Design review of a nanobody against a bacterial hydrolase

The site on this bacterial hydrolase posed a problem of mixed chemistry. Its helices and loops set nonpolar side chains among amides and charged groups, so a binder had to cover the greasy parts without stranding polar groups away from water. None of these binders was made or assayed, and every structure and effect on binding is a prediction.

Target sequence: MRITREHSLGLIVDIQERLLPHIHNHEVLERNTILLIRGLQILKVPLTVTEQYPKGLGGTVEPVKKWLETDEFIEKTAFSCCDEPRFAEKLNLMSKRFVMIAGIEAHVCVLQTALDLLANGYQPVVVTDCVGSRKEGDRDIALRRMIQEKVLLTTTESILFELARVSGTDAFKAISRLVK

Starting nanobody sequence: QVQLVESGGGLVQAGGSLRLSCAVSGRTSSTLRAGWFRQAPGKEREFVATIQWFAGFTLYADSVKGRFTISRDTAKNMVFLQMNSLKIEDTALYYCAVNTRLTSVSIQRPEAYNYWGQGTQVTVSS

Residues are numbered sequentially along each chain, without an antibody numbering scheme. The starting nanobody, which could not be placed reliably on the target, served as the first working design.

The first design made the change S104N in the binder's CDR3, where the serine had no assignable contacts. The variant was predicted to leave the binder less able to bind the target. Its position remained uncertain too, so no contact explained the decline, and the serine stayed.

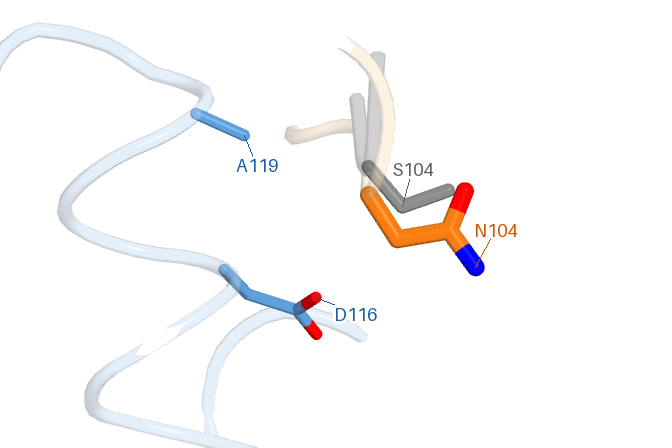
S104N near target D116 and A119, with the old side chain in gray, the new one in orange and target residues in blue. Dashes in these pictures mark polar contacts in a single prediction; the discussion ignores those that don't recur across predictions.

The next design paired T31I in CDR1 with Q52I in CDR2, replacing polar residues that had no established partners. The modelled interaction gained strength, and this became the working design. I31 lightly brushed target N92, while I52 grazed target N120, G121 and Y122. Nonpolar side chains may have been easier to bury there, but neither change could be credited alone.

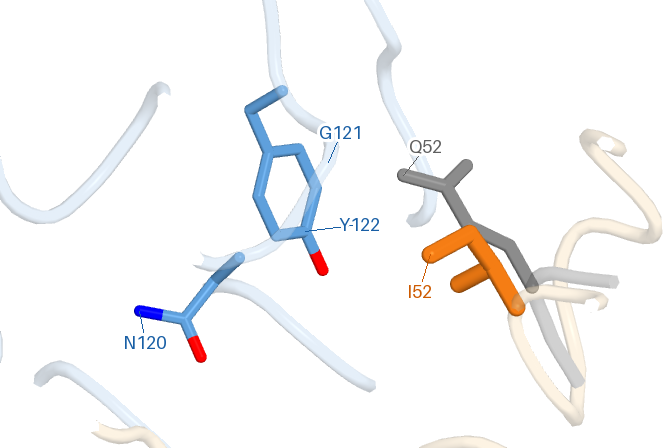
Q52I beside target N120, G121 and Y122.

L32N in CDR1 was then combined with T103S in CDR3. The leucine had rested against target N92, and the threonine's backbone had hydrogen-bonded to target N120. The pair greatly impaired predicted binding and was dropped. The binder no longer had a dependable placement. Both changes removed nonpolar surface, a plausible cause, though their shares could not be separated.

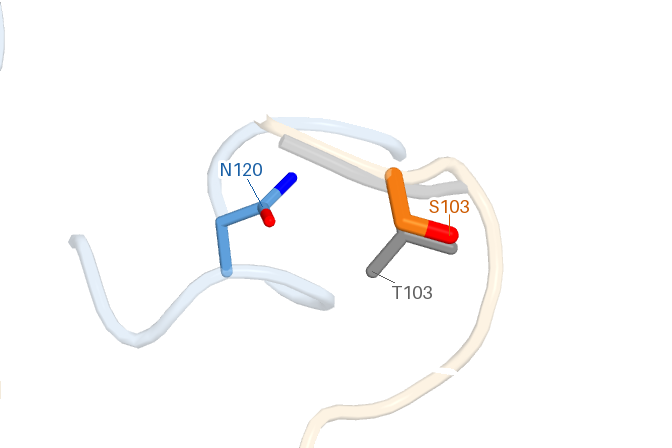
T103S beside target N120.

Another design changed CDR3 with L102S and S106N. L102 had nestled against target C82, A88 and N120, whereas S106 only skimmed target A119. This variant was expected to be far less able to bind, and was set aside. Its orientation on the target became uncertain. Serine probably could not fill the leucine's partly nonpolar niche, although S106N may also have contributed.

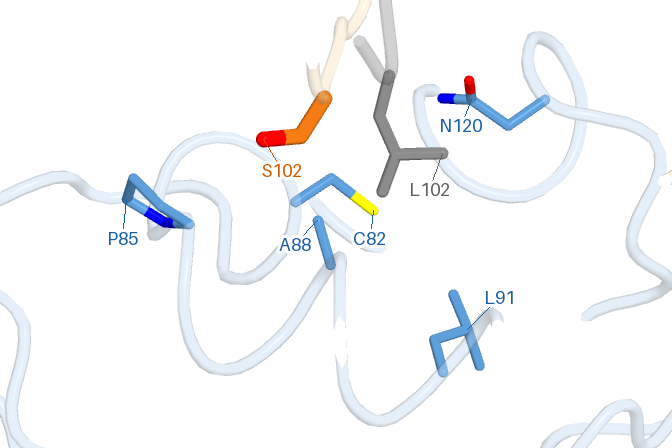
L102S with target C82, P85, A88, L91 and N120.

L32F enlarged the CDR1 leucine that lay against target N92. The computed interaction gained strength over the working design, and the change was carried forward. The phenylalanine reached target A88 as well as N92. Elsewhere, the backbone of binder I31 gained a hydrogen bond to N92, and binder F54 settled against target L93. The broad ring likely covered this helix better and helped seat the neighboring residues.

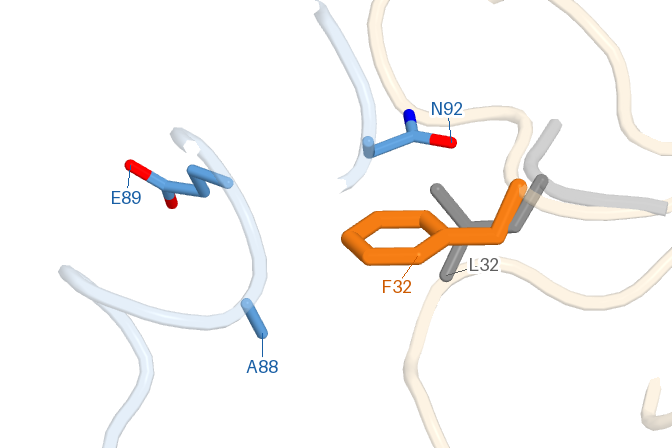
L32F with target A88, E89 and N92.

I107L altered a CDR3 residue that formed a backbone-to-backbone hydrogen bond with target A119 and leaned against N120. The change impaired predicted binding, so isoleucine stayed. Leucine kept the same contacts, which left the loss unexplained. Isoleucine branches closer to the backbone, and that shape may have suited the loop better.

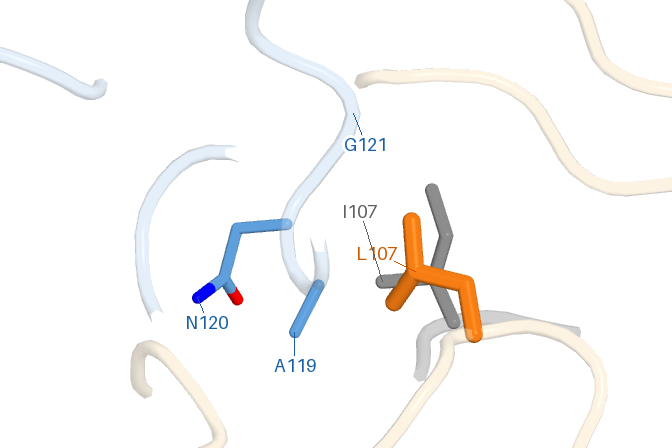
I107L with target A119, N120 and G121.

F54I in CDR2 came together with L102M in CDR3. F54 had covered target N92 and L93, and L102 had met C82, A88 and N120. The variant was predicted to be less able to bind and was not kept. Methionine added target L91 and Y122 to the leucine's contacts, but I54 retained only L93. The hydrogen bond from binder I31 to N92 also disappeared, as did the contact of binder I52 with target G121. Losses around N92 may have outweighed the longer reach, though this design alone could not assign the cost.

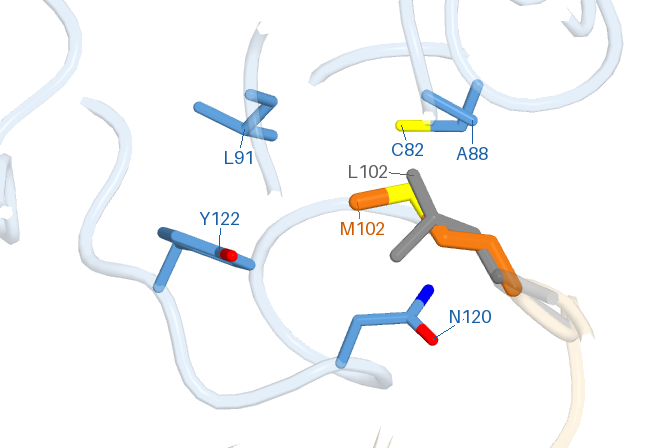
L102M with target C82, A88, L91, N120 and Y122.

I31V shortened the CDR1 residue whose backbone hydrogen-bonded to target N92. The modelled interaction lost strength against the working design, which kept I31. Valine made only glancing contact with N92, without the hydrogen bond. Since that bond came from the backbone, the larger side chain probably helped indirectly, by positioning the loop.

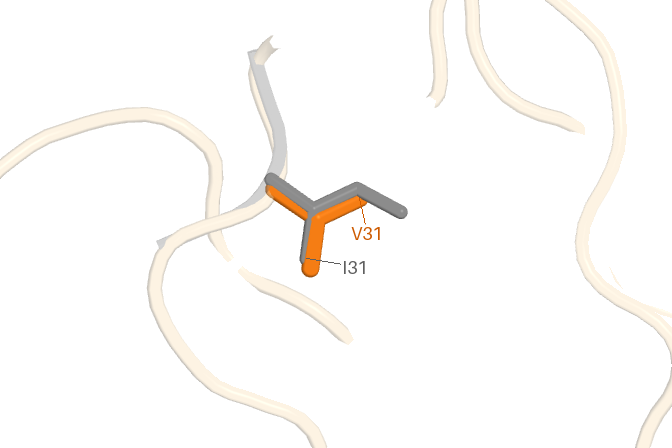
I31V, with no target residue close enough to be drawn.

T103Q and I107Q put glutamines into CDR3. T103 had made a backbone hydrogen bond to target N120, while I107 had bonded to the backbone of A119 and pressed against N120. Predicted binding was severely impaired, and both changes were discarded. No reliable binding geometry remained. Trading compact, branched residues for flexible polar ones may have unsettled the loop, but either change could have been responsible.

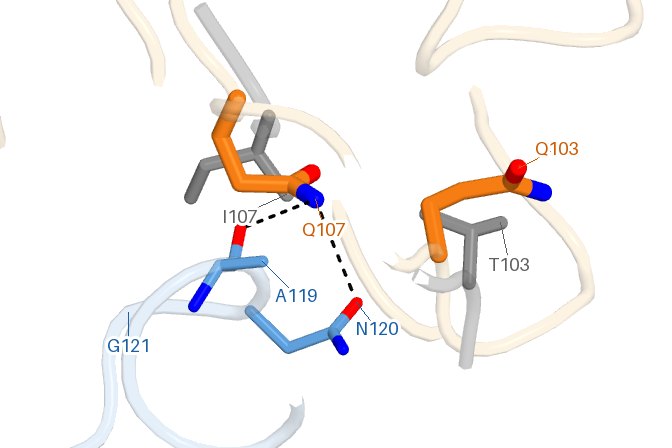
I107Q and T103Q with target A119, N120 and G121.

R33L replaced a CDR1 arginine that hydrogen-bonded to the backbone of target N120 and lay against N120 and Y122. The variant was predicted to leave the binder less able to bind, so it was not adopted. Leucine merely grazed N120. It gave up the arginine's interactions while keeping considerable bulk, perhaps in a shape that fitted poorly.

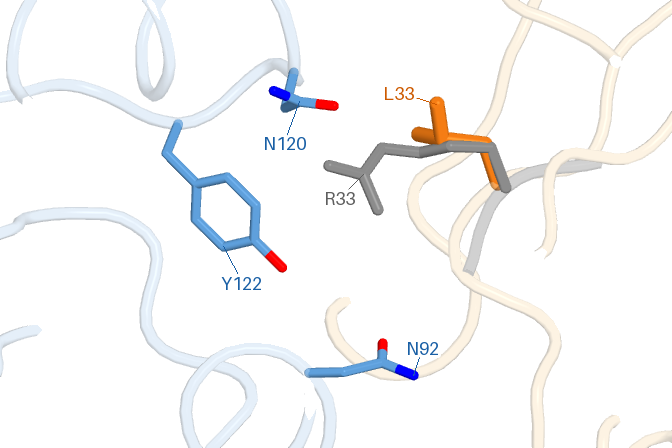
R33L with target N92, N120 and Y122.

R33A cut the same arginine, with its contacts to target N120 and Y122, back to a methyl group. The computed interaction gained strength, and this became the working design. Alanine made no lasting contact with the target, and binder I52 lost its contact with G121, so the contacts did not explain the gain. One reading fitted all three residues: bulk or buried charge was costly here, arginine partly repaid that cost through its interactions, leucine did not, and alanine avoided it.

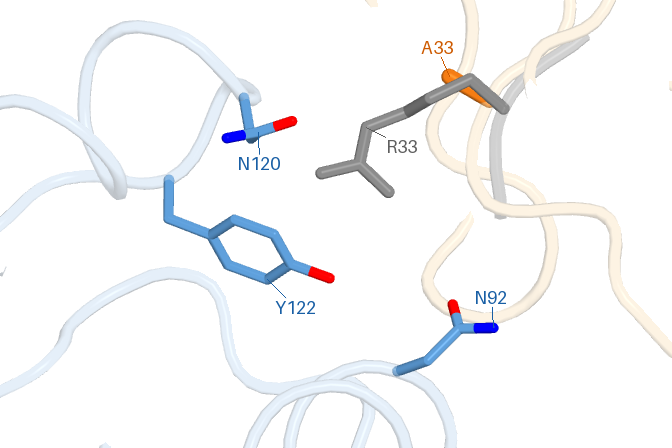
R33A with target N92, N120 and Y122.

L59F changed a CDR2 leucine that only just reached target G121. It improved predicted binding and was carried forward. The phenylalanine lay firmly against G121. Glycine has no side chain to shield its backbone, which likely offered a good resting place for a flat ring.

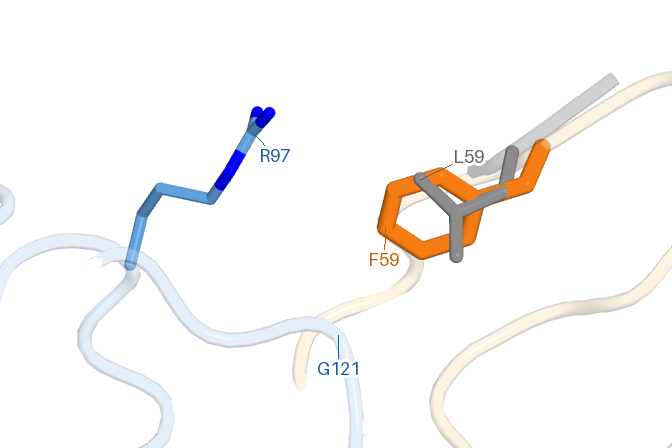
L59F with target R97 and G121.

L102M was then tried alone, replacing the CDR3 leucine that met target C82, A88 and N120. The variant was expected to be about as able to bind as the working design, which kept leucine. Methionine again extended to target L91 and Y122, with its flexibility perhaps offsetting the added contact. This pointed to F54I as the likelier cause of the earlier pair's decline, although the binder had since changed at positions 33 and 59.

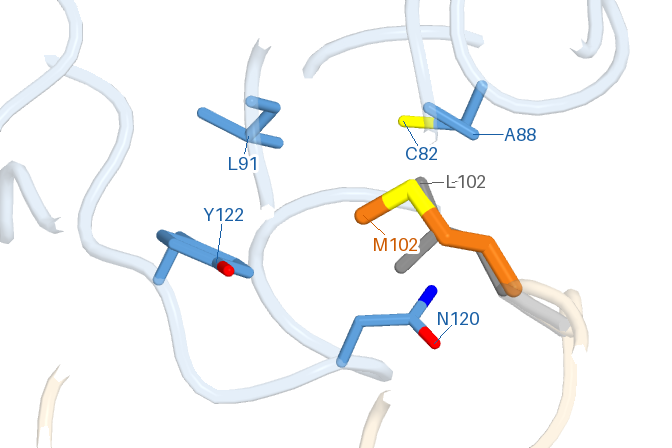
L102M among target C82, A88, L91, N120 and Y122.

I107G removed the CDR3 side chain that rested against target N120, at the residue whose backbone bonded to A119. The modelled interaction lost strength, and isoleucine was retained. Glycine preserved the hydrogen bond but lost the contact with N120. Taken with I107L, this suggested that the bond was not enough and that the side chain's shape mattered too.

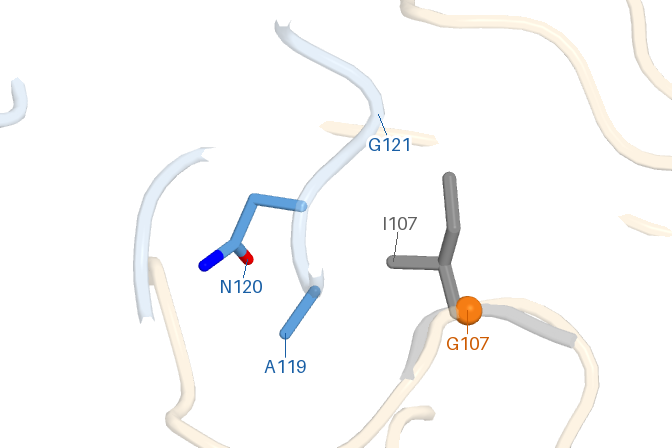
I107G with target A119, N120 and G121.

A55G trimmed a CDR2 alanine that sat against target S95. The change did not appreciably move predicted binding, and the working design stood. Glycine made a backbone hydrogen bond to S95, and binder F57 gained contact with target Y122. These gains may have been balanced by the lost methyl group and a looser loop.

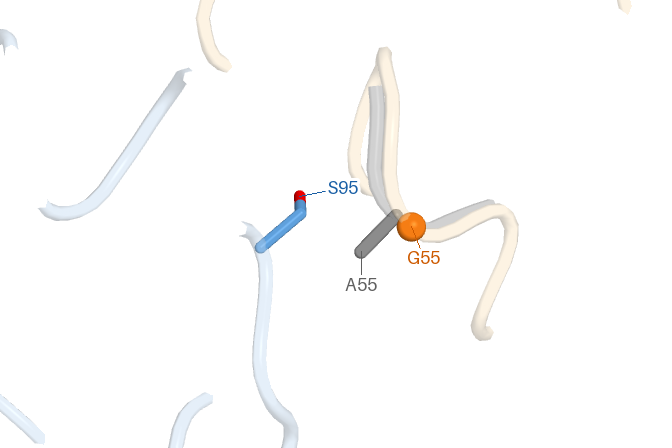
A55G beside target S95.

The best design overall carried T31I, L32F, R33A, Q52I and L59F. It was predicted to bind far better than the starting nanobody, and its interface was modelled with confidence.

Final nanobody sequence: QVQLVESGGGLVQAGGSLRLSCAVSGRTSSIFAAGWFRQAPGKEREFVATIIWFAGFTFYADSVKGRFTISRDTAKNMVFLQMNSLKIEDTALYYCAVNTRLTSVSIQRPEAYNYWGQGTQVTVSS

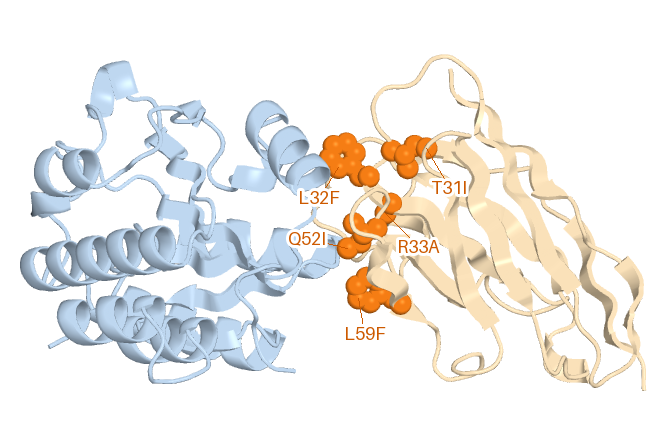
The whole final complex, with the target in pale blue, the binder in pale orange and the side chains that differ from the start as orange spheres.

The predictions favored a binder that laid nonpolar side chains over the target and made its hydrogen bonds through its own backbone. Around target A88, N92 and L93, they favored phenylalanine at binder 32 and probably at 54, with isoleucine at 31 supporting a backbone bond to N92. Target G121 was covered by binder I52 and F59, with the ring preferred to leucine at 59. Binder A55 met target S95, where glycine did about as well, and F57 lay against target K96 and R97, though it was never varied.

In CDR3, the predictions favored leucine or methionine at 102, against target C82, A88 and N120, and isoleucine at 107, beside A119 and N120. T103 supplied a backbone bond to N120, but its side chain was never changed alone. Position 33 did best with a small residue, even at the cost of a hydrogen bond. The changes to avoid, on these predictions, were bulk at 33, shortening I31, and reshaping or removing the side chain at 107. The largest predicted losses came from paired changes that put polar residues in place of the nonpolar ones at 32, 102 or 107.